# A minibinder on the helices and loops of a STAS domain

The starting design is a 69-residue helical minibinder that rests its second and third helices against the target, a STAS domain-containing protein from Saccharopolyspora.

Target sequence: MTTPDPTENPTETGHRAESAPPRFRVQVSYPDRESIVVEPGGEIDAETIDHLEEVLWPRLSAQVRTIVVDLSGVGFLSVAGMQLLKQAHLDARSRGVELRLVTAHREVTHALEVAGLDTAMRCFPTTAQALARFDES

Starting design: DWEKLFEEAKRLIDKLGKMGIDKRIVERYKEILEIFEKMIKKEDDPENKKRYIKELKEFAKKLKKEVEK

Modelled complex:
Amino acid sequence: MTTPDPTENPTETGHRAESAPPRFRVQVSYPDRESIVVEPGGEIDAETIDHLEEVLWPRLSAQVRTIVVDLSGVGFLSVAGMQLLKQAHLDARSRGVELRLVTAHREVTHALEVAGLDTAMRCFPTTAQALARFDES
Amino acid sequence: DWEKLFEEAKRLIDKLGKMGIDKRIVERYKEILEIFEKMIKKEDDPENKKRYIKELKEFAKKLKKEVEK
Repeated sequence: MTTPDPTENPTETGHRAESAPPRFRVQVSYPDRESIVVEPGGEIDAETIDHLEEVLWPRLSAQVRTIVVDLSGVGFLSVAGMQLLKQAHLDARSRGVELRLVTAHREVTHALEVAGLDTAMRCFPTTAQALARFDES
Repeated sequence: DWEKLFEEAKRLIDKLGKMGIDKRIVERYKEILEIFEKMIKKEDDPENKKRYIKELKEFAKKLKKEVEK
């Protein structure tokens, strides 16, 4: 076995070559034990939607009460992206998890209205508001 | 033209329904197609409109591949 020198373990430096585009990222945070925030940044389209799905979908089965998808950094939302969010909402709801949206850009808010997602899911102008629990009954 | 793509997608979805795929999947495809129509008709930004039309084209290609299986 001509394994690489243990001190020379850089073979991973180029292994992924940042398969995700540099301008599209999905940040995940855990503000408390009952919440997850998934924050895509950039554009949700055919080139990026698989990455969003890979990050979001496993979290729908998490032991939490609320998942916030914060779209405030999203400048374009494709139809496939709208459908992914709808399916994620339905799957989360079936598990007793509420999926909430944060929107700030007019274009994204309009797209959600056209798709009917603004009536299916609660939408908030900020993540702080989306995480707020007015009545913990 | 996007209207031709829209009509082609509609025909392919109807054909998939006749081939016996899950009715929930057919209904989801119809909802997707309806969203495309609304976005393309209501989109004011020409660049975004082109992006939705391109996406509709890719959707129709996907449907065509599913029908041809």

Binder helix 2 lies across target V79, M82, Q83, V114 and A115. Helix 3 follows the target loop from F76 to S78. Below, target residues are labelled as such, and all others belong to the binder. Every structure and binding effect here comes from computation, not experiment.

Each design is built from, and compared with, the running best, initially the starting design.

## The contacts around target V79

The first design changes I to L at position 35, D to N at position 45 and E to L at position 55. I35 touches target V79 and A115, and D45 sits near the like charge of target E107. E55 rests on target S78 and V79 and hydrogen-bonds to the target backbone at V79 and A80. Does this enhance binding?

Result: No, predicted binding falls sharply. L35 keeps the same partners and N45 hydrogen-bonds to target E107, but L55 reaches only target F76. Leucine's side chain cannot form hydrogen bonds, a likely cost here.

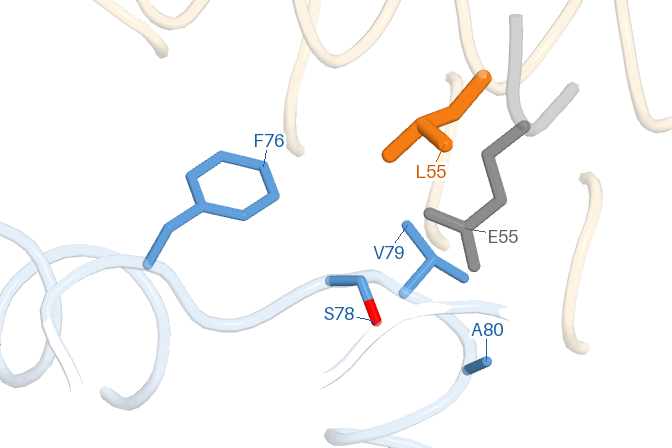
E to L at position 55 near target F76, S78, V79 and A80, with the old side chain gray, the new one orange and the target blue. The close-ups each come from a single predicted structure, whose polar contacts are dashed; the text counts only contacts that most of the models share.

Next come Y to W at position 52 and E to M at position 55. Y52 lies against target F76, S78, V79 and M82 and hydrogen-bonds to the backbone of target L77, close to where E55 binds. Is affinity gained or lost?

Result: Much predicted affinity is lost. The binder shifts, leaving W52 on target V114 and M55 on target F76. Neither keeps its backbone bonding, which may be what holds the original placement.

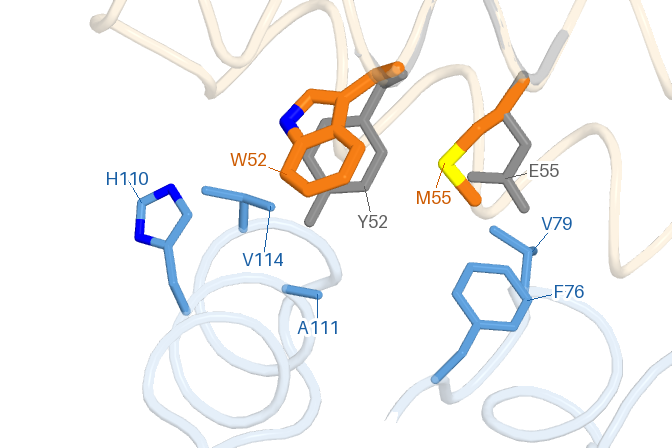
Y to W at position 52 and E to M at position 55 near target F76, V79 and V114, with the old binder laid onto the new pose.

Now try M to V at position 39 and N to Y at position 48. M39 contacts target M82, A111 and V114, while N48 touches target F76. What do you predict for target engagement?

Result: Probably stronger engagement, and this becomes the running best. V39 only grazes the target, whereas Y48 meets target F76 and E107 and hydrogen-bonds to the backbone of target G75. The ring's broader reach may explain the gain, though the mutations are not tested separately.

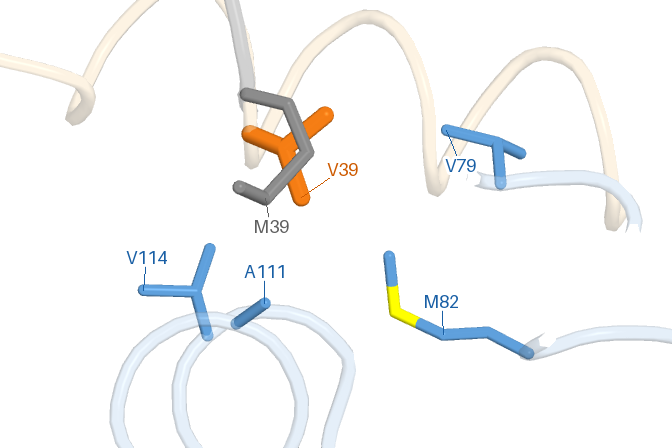
M to V at position 39 beside target V79, M82, A111 and V114.

## Helix 2 and the target helices

This design changes E to S at position 31, I to M at position 35 and L to V at position 63. E31 forms a salt bridge with target K86, I35 touches target V79, M82 and A115, and L63 has no lasting target contact. Does binding improve?

Result: No, predicted binding is about the same. S31 hydrogen-bonds to target Q83 and K86, M35 trades target A115 for Q83, and V63 stays clear. The exchanges appear to balance.

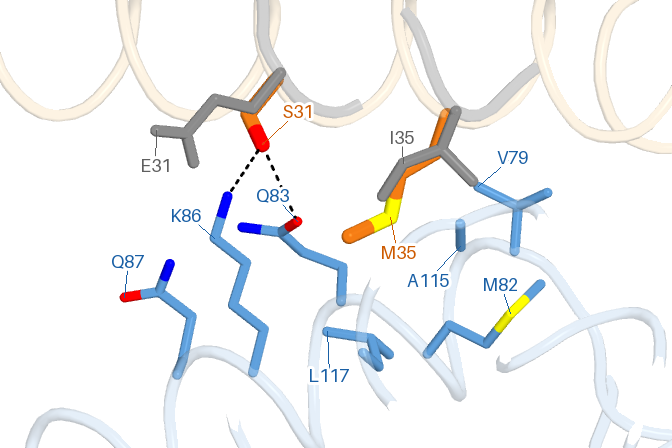
I to M at position 35 and E to S at position 31 near target V79, M82, Q83 and K86.

Consider I to M at position 32, I to M at position 35 and K to H at position 42. I32 touches target Q83, I35 lies on target V79, M82 and A115, and K42 meets target V114. Does the variant gain or lose affinity?

Result: It gains predicted affinity and becomes the running best, retaining V39 and Y48. M32 spreads across target V79, A80 and Q83, M35 reaches target V79, Q83, A115 and L117, and H42 stays on target V114. Flexible methionines may fit this surface better than branched isoleucines, although M35 brought no net gain in the previous combination.

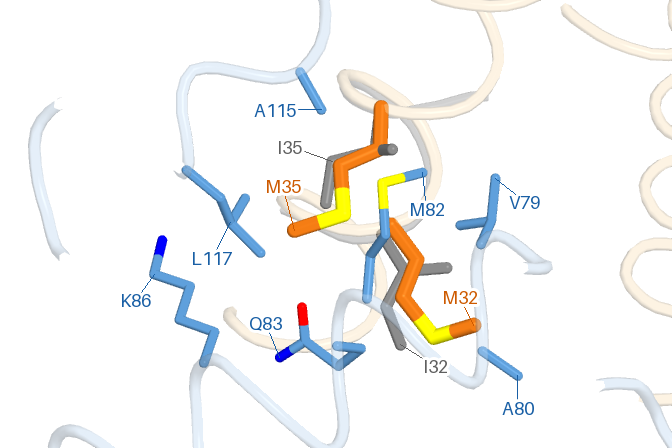
I to M at positions 32 and 35 near target V79, A80, Q83, A115 and L117.

## Helix 3 and the target backbone

Take Y to M at position 52 and E to I at position 55. Both original residues hydrogen-bond to the target backbone, Y52 at L77 and E55 at V79 and A80. What should happen to engagement?

Result: Probably far weaker engagement. The model finds no reliable placement, so the new contacts are unknown. Removing both polar groups is a plausible cause.

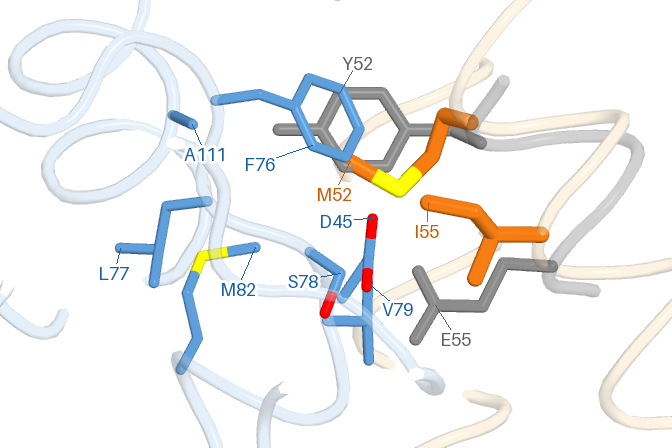
Y to M at position 52 and E to I at position 55, with target F76, L77, S78 and V79.

The same backbone-bonding pair now changes Y to W at position 52 and E to L at position 55. Does this enhance binding?

Result: No, predicted binding is greatly reduced. W52 covers target F76, S78, V79 and A111, and L55 touches target F76, but the backbone bonds disappear. Nonpolar contact seems a poor substitute for them.

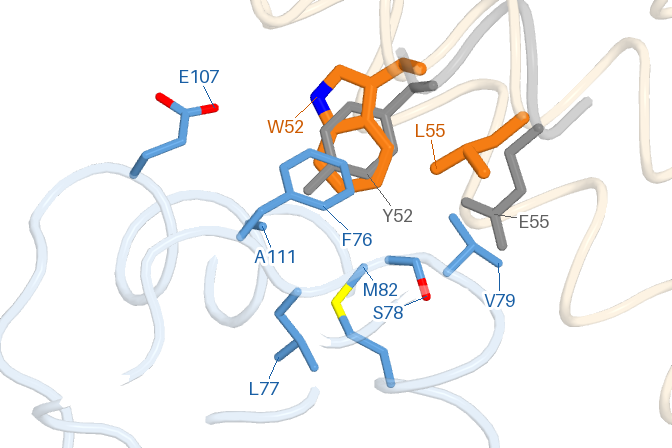
Y to W at position 52 and E to L at position 55 near target F76, L77, S78 and V79.

## Charged edges and their neighbours

Here the mutations are E to S at position 31 and E to L at position 43. E31 bonds with target Q83 and K86, and binder E43 lies near the similarly charged target E107. Is affinity gained or lost?

Result: Neither; predicted affinity hardly moves. S31 keeps both partners through hydrogen bonds, and L43 touches target H110, A111 and V114. Binder D45 now approaches target E107, perhaps replacing one repulsion with another.

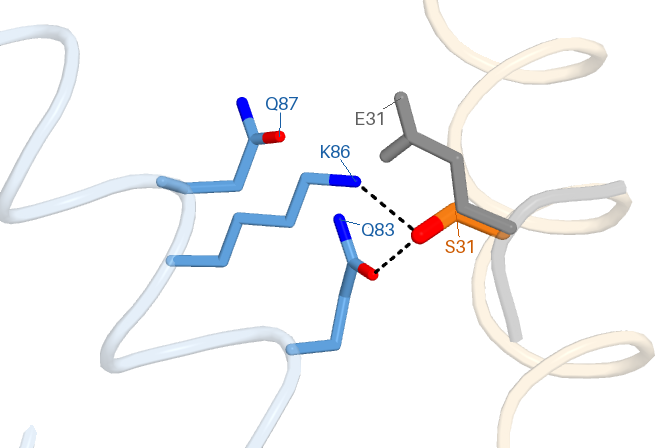
E to S at position 31 beside target Q83, K86 and Q87.

Now combine M to F at position 32, E to K at position 43 and Y to E at position 48. M32 covers target V79, A80 and Q83, binder E43 is near target E107, and Y48 rests on target F76 and E107. How might engagement change?

Result: Probably weaker engagement. F32 keeps the same partners and K43 forms a salt bridge with target E107, but E48 brings a new negative charge beside that glutamate. This repulsion and the lost tyrosine ring may outweigh the bridge.

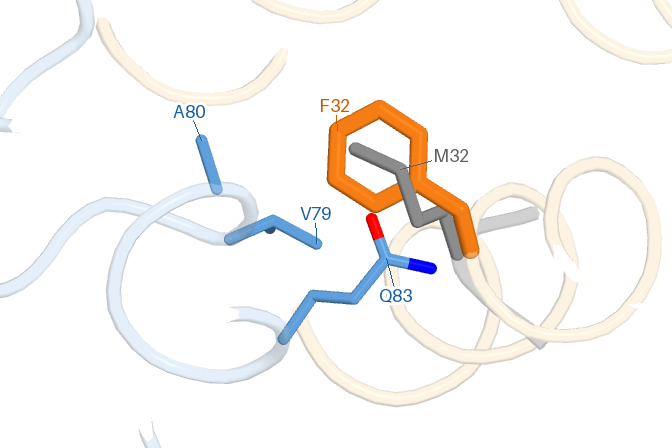
M to F at position 32 beside target V79, A80 and Q83.

Another design changes E to D at position 31 and E to K at position 43. The old glutamates sit by target Q83 and K86 and by target E107, respectively. Does binding improve?

Result: No, predicted binding is essentially unaltered. D31 keeps only the bridge to target K86, while K43 bonds with target E107 and H110. The new bonds may be offset as binder D45 again nears target E107, or may be worth little in competition with water.

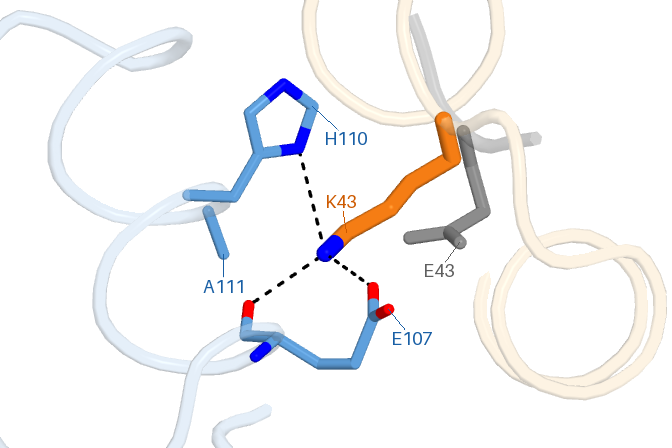
E to K at position 43 near target E107, H110 and A111.

## Side chains around target F76 and V79

Suppose we change Y to Q at position 48 and Y to V at position 52. Both tyrosines touch target F76, and Y52 bonds to the backbone of target L77. Does affinity rise or fall?

Result: Predicted affinity falls. Q48 only brushes target F76, and V52 retains that contact alone. The smaller side chains probably leave the loop poorly covered, besides losing the backbone bond.

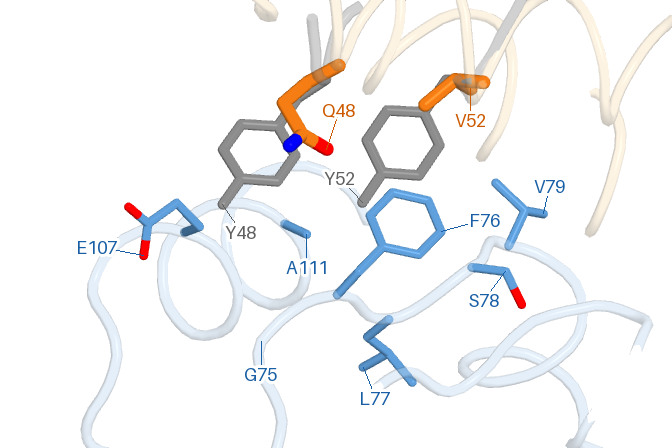
Y to V at position 52 and Y to Q at position 48 near target F76, L77, S78 and E107.

On helix 2, try F to I at position 36 and V to F at position 39. F36 touches target V79, and V39 touches target A111 and V114. What do you expect for engagement?

Result: Probably much weaker engagement. I36 stays on target V79 and F39 adds target V79, M82 and A115, yet the bonds from Y52 to target L77 and E31 to target Q83 vanish. A rigid ring at position 39 may wedge its neighbours out of place.

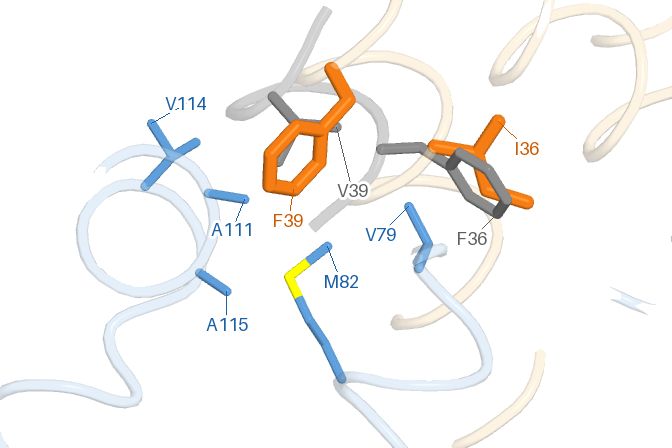
V to F at position 39 and F to I at position 36 near target V79, M82, A111 and V114.

This design changes M to F at position 32 and E to D at position 55. M32 lies on target V79, A80 and Q83, while E55 touches target S78 and V79 and bonds to the nearby backbone. Does this enhance binding?

Result: No, it reduces predicted binding. F32 keeps its partners, and D55 preserves the backbone bonds but loses the packing. Either the shorter acid or the stiffer ring could be responsible.

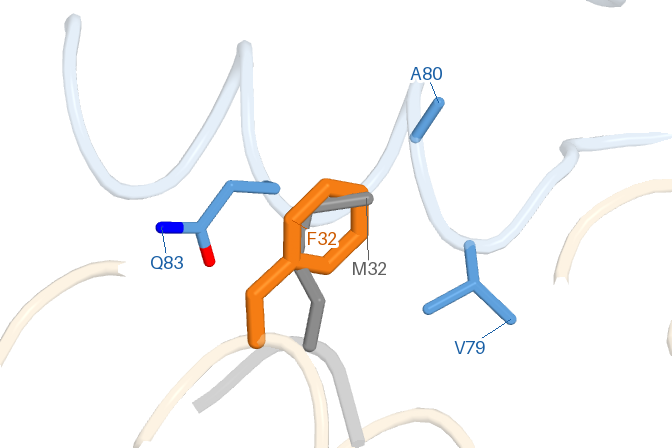
M to F at position 32 against target V79, A80 and Q83.

Next are F to L at position 36, Y to W at position 48 and E to V at position 55. F36 meets target V79, Y48 meets target F76 and E107, and E55 bonds to the target backbone. Is affinity gained or lost?

Result: Predicted affinity drops steeply. The binder moves to another surface, with L36 on target P58, V55 on target S61 and W48 among target Y30, R33, I36 and V64. Losing the E55 bonds may help release it from the original site.

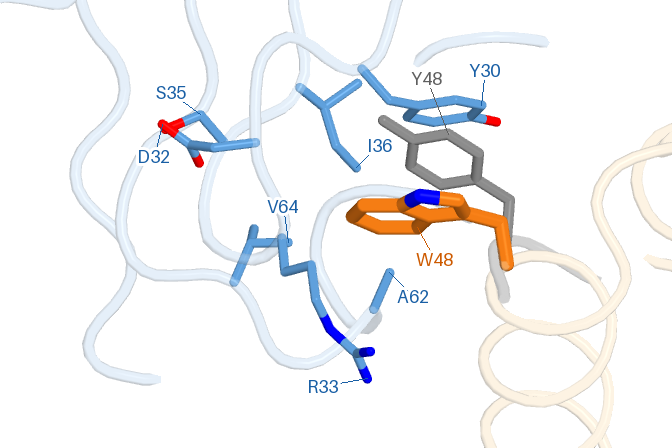
Y to W at position 48 near target Y30, R33, I36 and V64, with the old binder laid onto the new pose.

Consider E to T at position 31, K to Y at position 38 and E to L at position 55. E31 bonds with target Q83 and K86, K38 touches target V114, and E55 bonds to the backbone of target V79 and A80. What is your prediction for engagement?

Result: Probably far weaker engagement, with no dependable pose to inspect. Loss of E55 is the likeliest cause, since every nonpolar replacement there accompanies a large predicted decline.

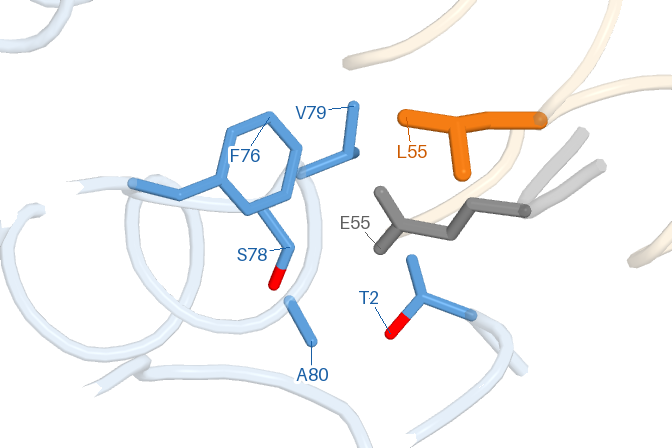
E to L at position 55, with target F76, S78, V79 and A80.

The tyrosines flanking target F76 now change Y to W at position 48 and Y to R at position 52. Y48 also touches target E107, while Y52 touches target S78 and V79 and bonds to target L77. Does binding improve?

Result: No, predicted binding weakens. W48 adds target G75 and V108, and R52 keeps the backbone bond but loses target S78 and V79. The bond alone may be insufficient without the ring's packing.

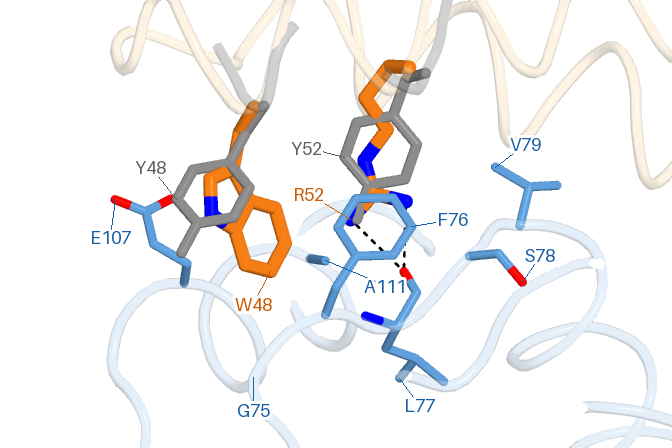
Y to R at position 52 and Y to W at position 48 near target G75, F76, L77 and V79.

## Along helix 2 and across to target E107

Take E to S at position 31, K to L at position 38 and E to N at position 68. E31 bonds with target Q83 and K86, K38 touches target V114, and E68 makes no steady target contact. Does affinity rise or fall?

Result: Neither; predicted affinity is about level. S31 and L38 keep the same partners, and N68 remains clear of the target. Leucine plausibly does the job of lysine's nonpolar stem.

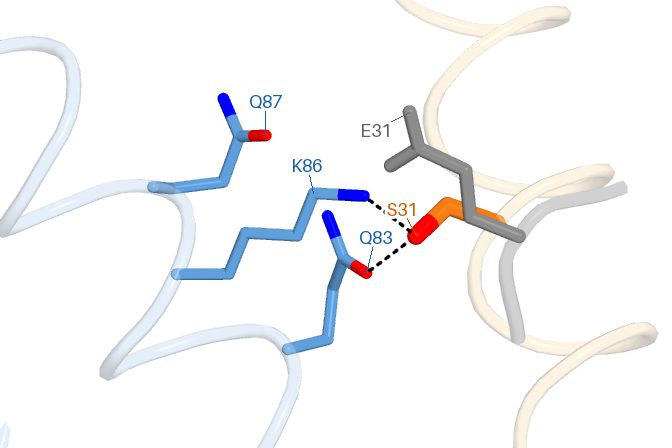
E to S at position 31 near target Q83, K86 and Q87.

Now change M to I at position 35 and Y to K at position 48. M35 spans target V79, Q83, A115 and L117, and Y48 rests on target F76 and E107. What should happen to engagement?

Result: Probably weaker engagement. K48 keeps both partners and forms a salt bridge with target E107, while I35 loses target Q83 and L117. The bridge apparently cannot repay the loss of methionine's reach, tyrosine's ring or both.

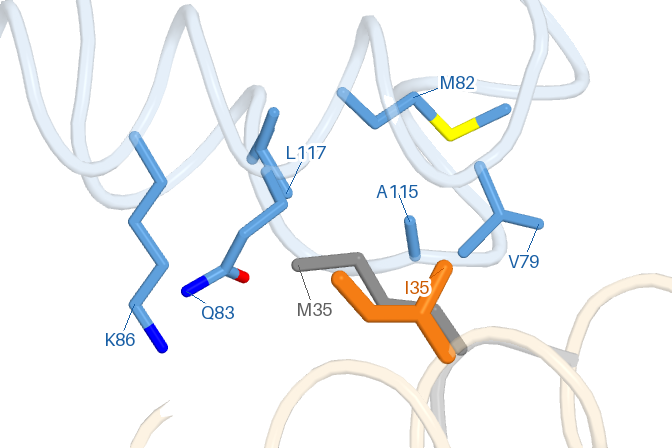
M to I at position 35 near target V79, Q83, A115 and L117.

This design pairs E to S at position 31 with K to L at position 38. The old residues meet target Q83 and K86 and target V114, respectively. Does it enhance binding?

Result: No, predicted binding stays about the same. S31 hydrogen-bonds to target Q83 and K86, and L38 rests on target V114, suggesting that neither position needs its charge.

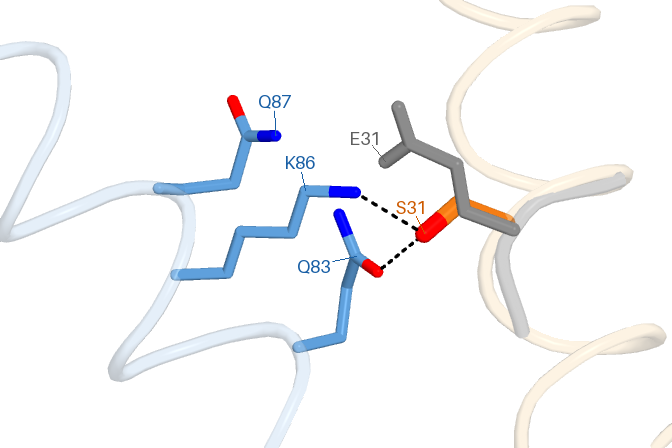
E to S at position 31 alongside target Q83, K86 and Q87.

## What this target wants from a binder

The best design overall carries M32, M35, V39, H42 and Y48. Its interface is modelled with confidence, and its predicted binding is far better than that of the start.

Final design: DWEKLFEEAKRLIDKLGKMGIDKRIVERYKEMLEMFEKVIKHEDDPEYKKRYIKELKEFAKKLKKEVEK

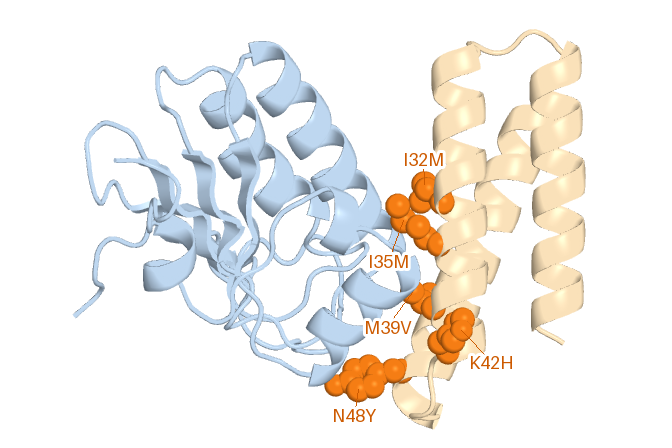
The whole final complex, with the target pale blue, the binder pale orange and the side chains that differ from the start as orange spheres.

On helix 3, the predictions favor E55, whose carboxylate bonds to the backbone of target V79 and A80, and Y52, which combines ring packing with a bond to the backbone of target L77. Tyrosine at position 48 is favored for covering target F76 and E107.

On helix 2, they favor flexible methionines at positions 32 and 35 around target V79 and Q83, F36 against target V79, and a compact valine at position 39 beside target A111 and V114. Position 31 accepts serine or either acid, and position 38 accepts lysine or leucine. Lysine or leucine at position 43 brings no clear predicted gain.

These mutations were all tried in combination, so individual roles remain inferences. Still, the predictions argue against a nonpolar residue at position 55, replacing either tyrosine, or a bulky ring at position 39. They favor preserving the bonds to the target backbone over adding contacts at their expense.